# Design review: a minibinder for a DivIVA domain-containing protein

The target is a DivIVA domain-containing protein from Ornithinimicrobium.

Target sequence: MSDHEIPTVPVPEGVSETDLPTPGEFPTTRVHRGYATDQVDDLIEDVFEAVRTGEPAPEIAQVTFTGTLLTKGYEEGPVDAYLDQLSEAVGQEPTPEAE

Starting binder sequence: RPPLPRNIPAFAAMIAKMSDAELKEMFKEYLDDALEELPKNLDVPELEMTVKDSKILAKKNPKKAPIIKDFIRRLEKIIKIAKAQ

Structure prediction before any mutation:
Amino acid sequence: MSDHEIPTVPVPEGVSETDLPTPGEFPTTRVHRGYATDQVDDLIEDVFEAVRTGEPAPEIAQVTFTGTLLTKGYEEGPVDAYLDQLSEAVGQEPTPEAE
Amino acid sequence: RPPLPRNIPAFAAMIAKMSDAELKEMFKEYLDDALEELPKNLDVPELEMTVKDSKILAKKNPKKAPIIKDFIRRLEKIIKIAKAQ
């Protein structure tokens, strides 16, 4: 809920909320581990709010999400793909793909 | 890179606040989803982890334990079918 302990970075000049990719409805999963939906939703809202207000945005690559148990979570792939697009739109590096 | 681990204490607290009917419904939805995936490519290691975590939840929640243990029994049957395929 709080962005306490998440680093922030300035949003480049000229970026507006309308430049940000619109999140669709992410597919959910119950029987596979997914991302906690409230944590994903909160991050996206925090980024949109930062752009809307001209404040520094959370550094998306540094955010981690709790894995779900027994309840629905967002599928990781679609969320990661969207967050990479969102990072690019706000001038941040995408999440590193470790090998 | 991977997500943070499942938060067992938070789930135990959630289960303690749920009614028996709500908990049974949550378990039924999980089992239905597992059965739907069974013909395709059910992720058996993930279901086995759910069994392990649910055993911990049953120990943490004695009032709900009979419901949780019934869920575990049903899930183990699905796992057994999946391994036999």
């Amino acid at each position: 809920m709080s962005d306490h302990e998440i680093p922030t970075v300035p949003v480049p000049e000229g970026v507006s909320e309308t430049d940000l990719p619109t999140p669709g409805e992410f597919p959910t999963t119950r029987v596979h581990r997914g991302y906690a939906t409230d944590q994903v939703d909160d991050l996206i809202e925090d980024v949109f709010e930062a752009v809307r207000t001209g404040e520094p945005a959370p550094e998306i690559a540094q955010v981690t999400f709790t894995g779900t148990l027994l309840t629905k979570g967002y599928e990781e792939g679609p969320v990661d793909a969207y967050l990479d697009q969102l990072s690019e739109a706000v001038g941040q590096e995408p999440t590193p793909e470790a090998e | 890179r991977p997500p943070l681990p499942r938060n067992i204490p938070a789930f135990a607290a959630m289960i303690a606040k749920m009614s028996d009917a709500e908990l049974k419904e949550m378990f039924k939805e999980y089992l239905d989803d597992a059965l739907e995936e069974l013909p395709k490519n059910l992720d058996v290691p993930e279901l086995e982890m759910t069994v392990k975590d649910s055993k911990i939840l049953a120990k943490k929640n004695p009032k709900k334990a009979p419901i949780i243990k019934d869920f575990i029994r049903r899930l183990e049957k699905i796992i057994k079918i999946a391994k036999a395929q």

All structures and binding outcomes here are model predictions, and experiments might show otherwise.

## 1. p.Glu46Phe

With p.Glu46Phe, in its third helix, the binder is more likely to bind than the starting design, by the model. Glutamate lies against target His32 and Arg33 and hydrogen-bonds to the Arg33 backbone. Phenylalanine gives up that bond but keeps both neighbours and reaches target Val31, so added nonpolar contact probably outweighs the loss. Binder Leu4 also displaces Pro3 at target Arg33 and Tyr35. This variant becomes the template, the design on which further swaps are made and judged.

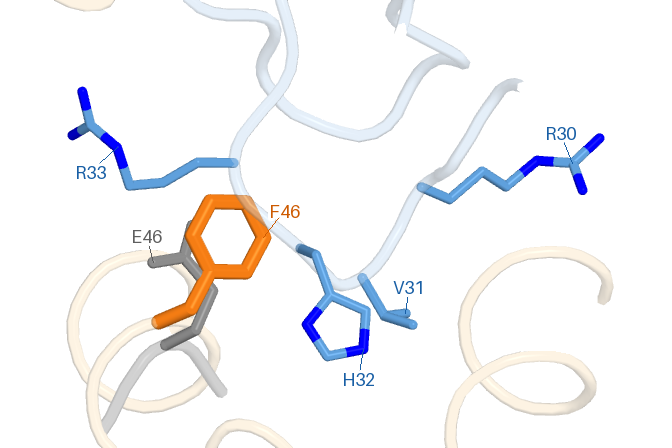
Binder p.Glu46Phe is shown with the old side chain in gray, the new one in orange and target Arg30 to Arg33 in blue. Dashes in these pictures mark polar contacts in a single prediction; some don't hold up in repeat predictions, and the text doesn't count them.

## 2. p.Phe11Leu

The first-helix swap p.Phe11Leu ranks level with the template. Phenylalanine touches target Leu69, Leu70 and Thr71, whereas leucine reaches only the leucines. Binder Arg6 also loses its hydrogen bond to the target Thr68 backbone, while binder Thr50 meets target Leu69. A smaller hydrophobic residue seems adequate here, but offers no advantage, and Phe11 stays.

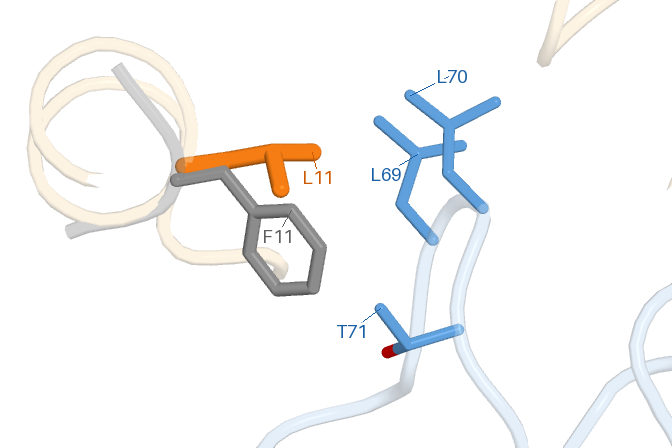
Binder p.Phe11Leu appears beside target Leu69, Leu70 and Thr71.

## 3. p.Tyr30Trp

In the second helix, p.Tyr30Trp ranks lower than the template. Tryptophan keeps tyrosine's contacts with target Arg30, Val31 and Leu70 and adds a hydrogen bond to the Arg30 backbone. However, binder Glu29 no longer rests against target Arg30, nor binder Glu37 against target Val31. The larger ring may unsettle its neighbours by more than the new bond repays.

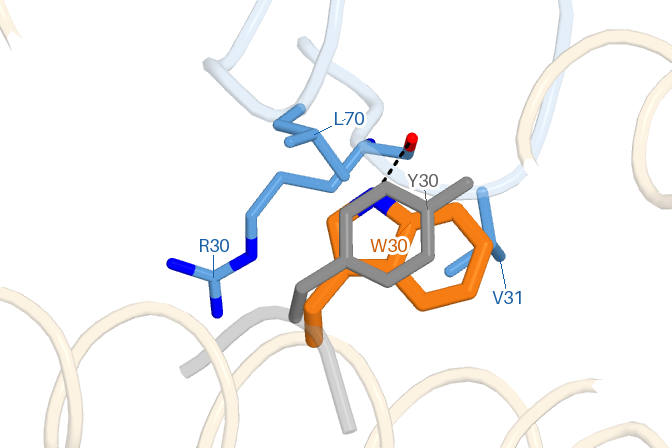
Target Arg30, Val31 and Leu70 are drawn around binder p.Tyr30Trp.

## 4. p.Leu4Gln

The ranking is essentially unchanged by p.Leu4Gln, in the binder's N-terminal loop. Leucine touches target Arg33, Tyr35, Glu76 and the stretch from Phe65 to Gly67. Glutamine settles along target Thr64 to Thr66 and hydrogen-bonds to Thr64. That polar bond plausibly offsets the narrower footprint, and the template keeps Leu4.

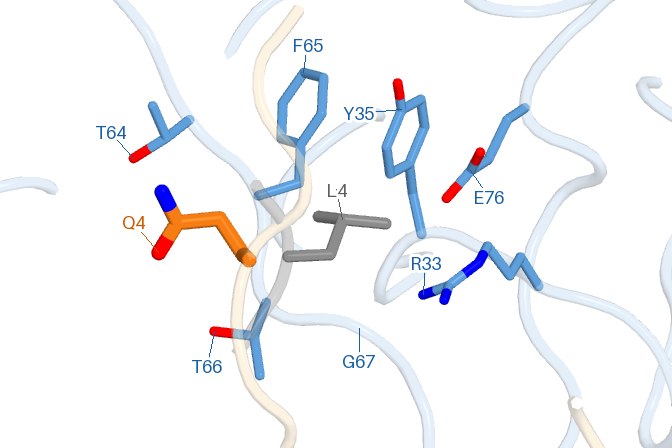
Binder p.Leu4Gln is shown with target Arg33, Tyr35, Thr64 to Gly67 and Glu76.

## 5. p.Tyr30Lys

By the model, p.Tyr30Lys makes the binder less likely to bind. Lysine still touches target Arg30 and Leu70 and hydrogen-bonds to the backbones of Arg30 and Leu69, but it loses Val31. Binder Arg6 also lets go of target Thr68 and Leu69. As with tryptophan, new hydrogen bonds do not rescue the swap, suggesting that the fit of the tyrosine ring matters more.

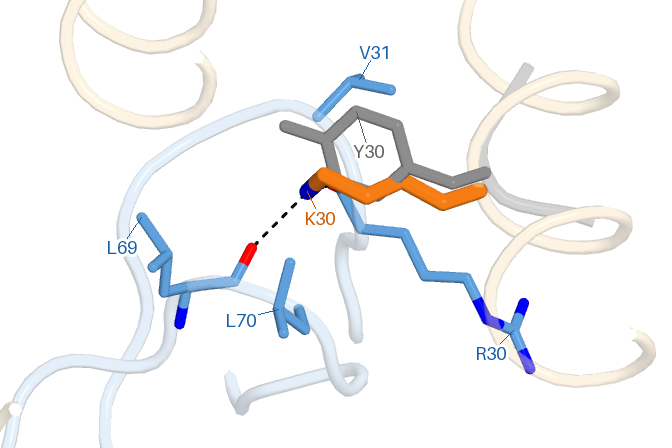
Binder p.Tyr30Lys sits among target Arg30, Val31, Leu69 and Leu70.

## 6. p.Glu37Phe

The variant carrying p.Glu37Phe, in the second helix, ranks lower. Both side chains lie against target Val31 and His32, but only glutamate hydrogen-bonds to the histidine. Nonpolar contact alone appears a poor substitute for that bond, although the binder's N-terminal loop also rearranges and may contribute.

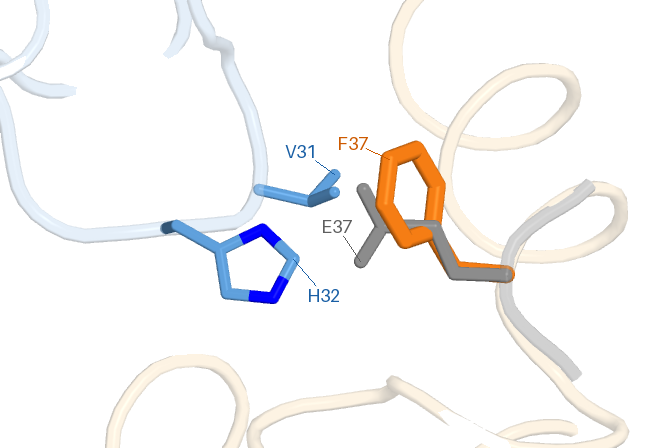
Target Val31 and His32 are shown next to binder p.Glu37Phe.

## 7. p.Glu37Arg

Reversing the charge with p.Glu37Arg lowers the ranking as well. Arginine keeps the contact with target Val31 but leaves His32 altogether, and the binder's N-terminal loop shifts again. Glutamate can accept a hydrogen bond from histidine, whereas arginine's side chain is a donor, which may explain the mismatch. Glu37 remains.

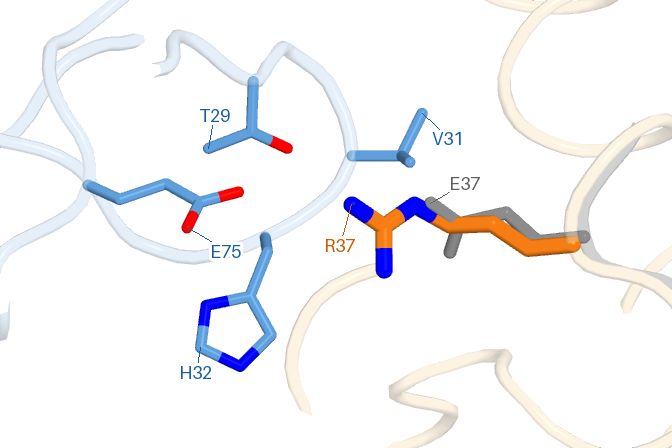
Binder p.Glu37Arg appears with target Thr29, Val31, His32 and Glu75.

## 8. p.Arg6Pro

The N-terminal loop swap p.Arg6Pro ranks higher than the template. Arginine touches target Leu69 and hydrogen-bonds to the Thr68 backbone. Proline loses that bond but lies along target Gly67, Thr68 and Leu69, while binder Pro3 takes over from Leu4 at target Arg33, Tyr35 and Gly67. Proline's ring restricts the backbone and may hold the loop in a shape that matches the target. The template now carries p.Arg6Pro/p.Glu46Phe.

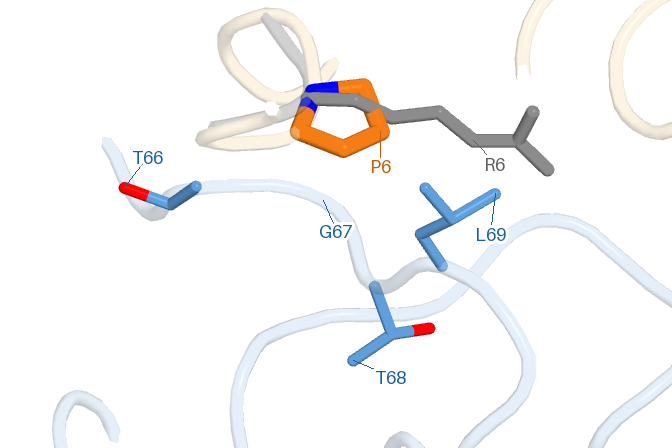
Binder p.Arg6Pro is drawn alongside target Thr66 to Leu69.

## 9. p.Pro9Ala

With p.Pro9Ala, in the first helix, the model finds binding about as likely as before. Neither residue makes lasting contact with the target, and the rest of the interface is unchanged. The position seems to contribute little, and Pro9 stays.

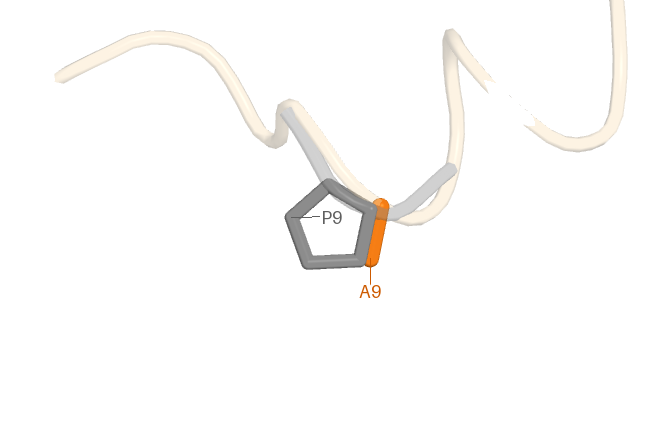
Binder p.Pro9Ala is shown with no target residue near enough to draw.

## 10. p.Leu47Ala

Trimming a third-helix side chain with p.Leu47Ala leaves the ranking about where it is. Alanine cannot maintain leucine's contact with target Val31, and binder Asn41 loses its backbone hydrogen bond to target His32. Leu47 may be dispensable because binder Tyr30 and Phe46 also cover that valine. The swap is not carried forward.

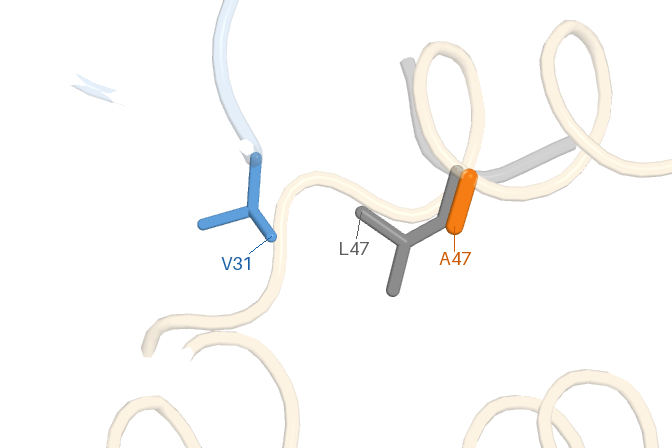
Target Val31 is drawn beside binder p.Leu47Ala.

## 11. p.Pro3Leu

Near the N-terminus, p.Pro3Leu ranks on a par with the template. Leucine retains proline's contacts with target Arg33, Tyr35 and Gly67 and extends to Phe65 and Thr66. Binder Arg1 also gains a salt bridge to target Asp80. The contacts do not explain why these additions bring no benefit, and Pro3 is retained.

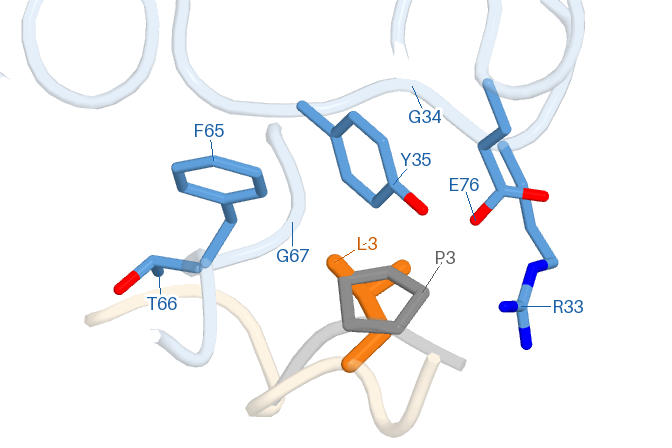
Binder p.Pro3Leu appears with target Arg33 to Tyr35, Phe65 to Gly67 and Glu76.

## 12. p.Asp43Thr

The swap p.Asp43Thr, in the loop between the second and third helices, leaves the binder far less likely to bind, by the model. Threonine touches target His32 just as aspartate does. Elsewhere, binder Leu4, Pro6 and Asp33 lose contacts with target Thr64, Gly67 and Val31, respectively. These shifts do not readily explain so large a drop. Aspartate's charge may matter, or a branched threonine may distort the loop.

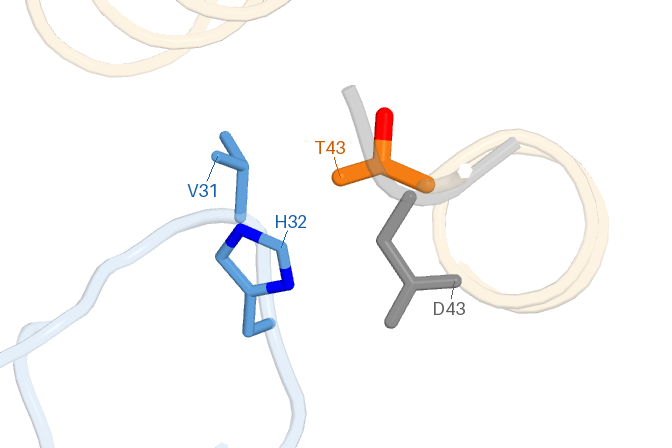
Binder p.Asp43Thr is shown near target Val31 and His32.

## 13. p.Phe46Ser

Removing the ring with p.Phe46Ser gives a lower-ranking variant. Phenylalanine rests against target Val31, His32 and Arg33, which serine only grazes, and binder Glu37 loses its hydrogen bond to His32. Together with the comparison to glutamate, this suggests that the site favors a large nonpolar side chain. Phe46 stays.

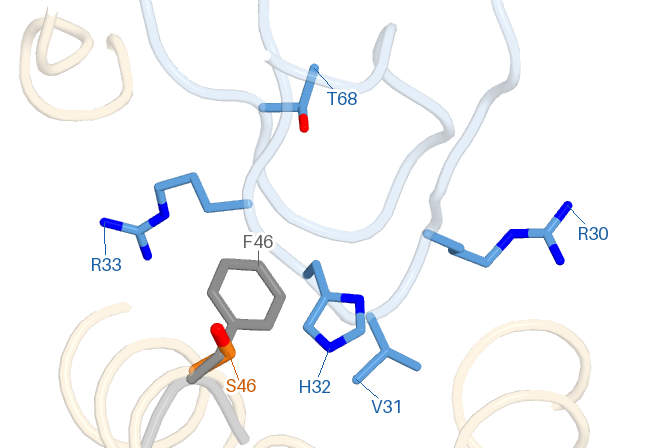
Target Arg30 to Arg33 and Thr68 are drawn around binder p.Phe46Ser.

## 14. p.Glu37Gly

The model rates p.Glu37Gly less likely to bind than the template. Glycine has no side chain to reach target Val31 or His32, and no other contacts change. It may also destabilize the helix, but the loss shared by every replacement at this position is the hydrogen bond to His32, making that the simplest explanation.

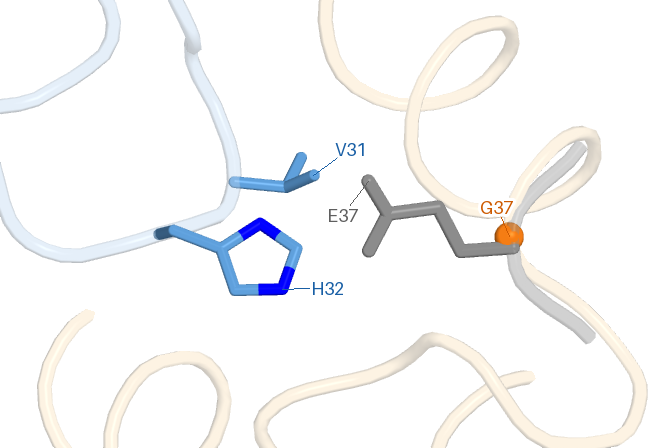
Binder p.Glu37Gly is pictured with target Val31 and His32.

## 15. p.Phe11Tyr

Adding a hydroxyl with p.Phe11Tyr moves the design higher in the ranking. Tyrosine preserves the ring's contacts with target Leu69, Leu70 and Thr71, and hydrogen-bonds to Thr71 and the backbones of both leucines. Binder Met14 also meets target Thr71, and binder Thr50 meets target Leu69. The gain probably comes from satisfying polar groups, which neither phenylalanine nor leucine can do, while keeping the nonpolar fit. Tyr11 joins the template.

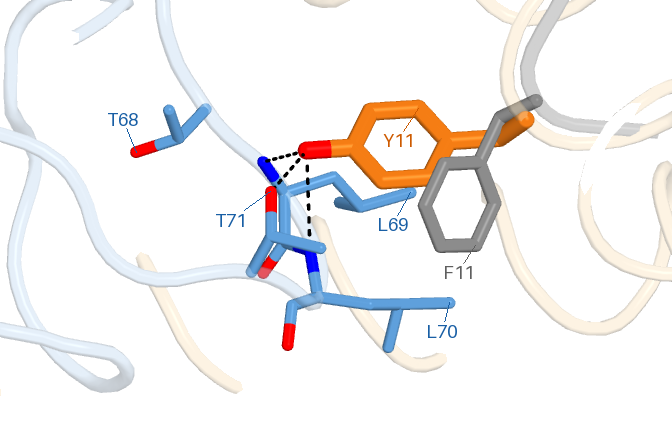
Binder p.Phe11Tyr is shown beside target Thr68 to Thr71.

## 16. p.Pro6Ser

Against the updated template, p.Pro6Ser ranks lower. Proline fits closely along target Gly67 to Leu69, whereas serine only brushes Thr66 to Leu69. Like arginine, serine lacks the rigid ring, supporting the idea that shape and backbone restraint matter here. Pro6 is kept.

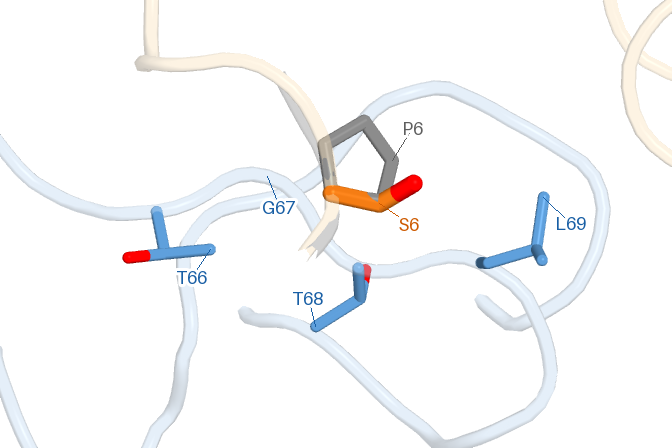
Target Thr66 to Leu69 are drawn next to binder p.Pro6Ser.

## 17. p.Glu29Pro

In the second helix, p.Glu29Pro makes no appreciable difference to the ranking. Proline still touches target Arg30 but cannot form glutamate's salt bridge, and binder Asn41 loses its backbone hydrogen bond to target His32. Binder Asp33 also pairs with that arginine and may suffice, though the contacts do not explain why the helix tolerates proline. Glu29 stays.

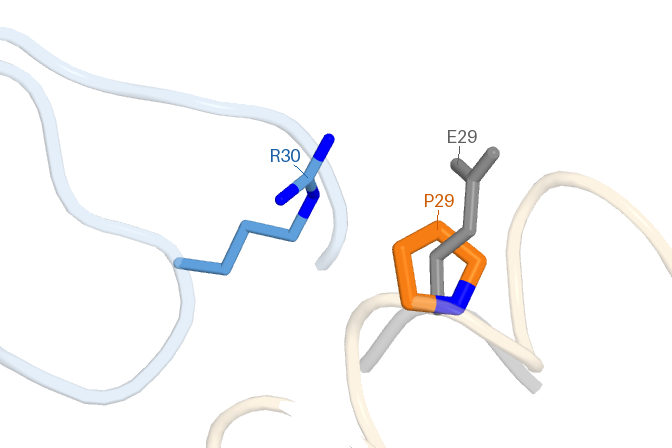
Binder p.Glu29Pro appears beside target Arg30.

## The final design

The best design of the series carries p.Arg6Pro/p.Phe11Tyr/p.Glu46Phe. It ranks far higher than the starting design, and its interface is predicted with confidence.

Final binder sequence: RPPLPPNIPAYAAMIAKMSDAELKEMFKEYLDDALEELPKNLDVPFLEMTVKDSKILAKKNPKKAPIIKDFIRRLEKIIKIAKAQ

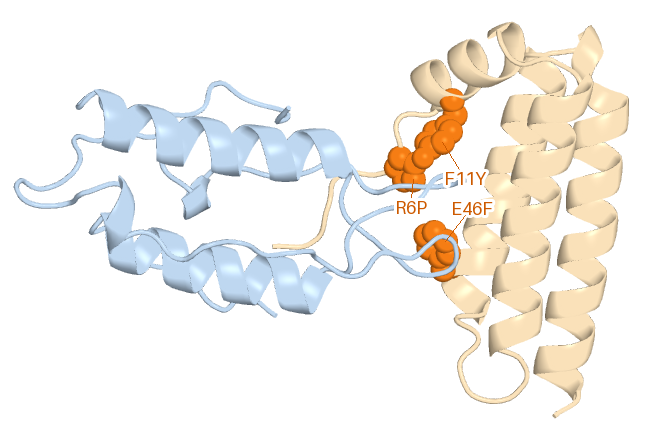
The whole complex shows the target in pale blue and the binder in pale orange, with binder Pro6, Tyr11 and Phe46 as orange spheres.

## What this target wants from a binder

The predictions favor a binder that engages two target loops, Arg30 to Tyr35 and Thr64 to Thr71. At the first, they favor a large nonpolar side chain at binder position 46, a glutamate at 37 that hydrogen-bonds to target His32, and aspartate at 43. Binder Tyr30 spans both loops and is preferred to tryptophan or lysine. At the second loop, the model favors a rigid proline at binder position 6 and a tyrosine at 11, whose ring meets the target's leucines while its hydroxyl supplies hydrogen bonds.

Binder positions 3, 4, 9, 29 and 47 each tolerate the one swap tried there, so they may offer room for change. The predictions argue most strongly against threonine at 43, and also against serine at 6 or 46 and against replacing Glu37 or Tyr30. Extra contacts alone do not reliably improve predicted binding, and a new hydrogen bond looks most useful when the fit around it is preserved.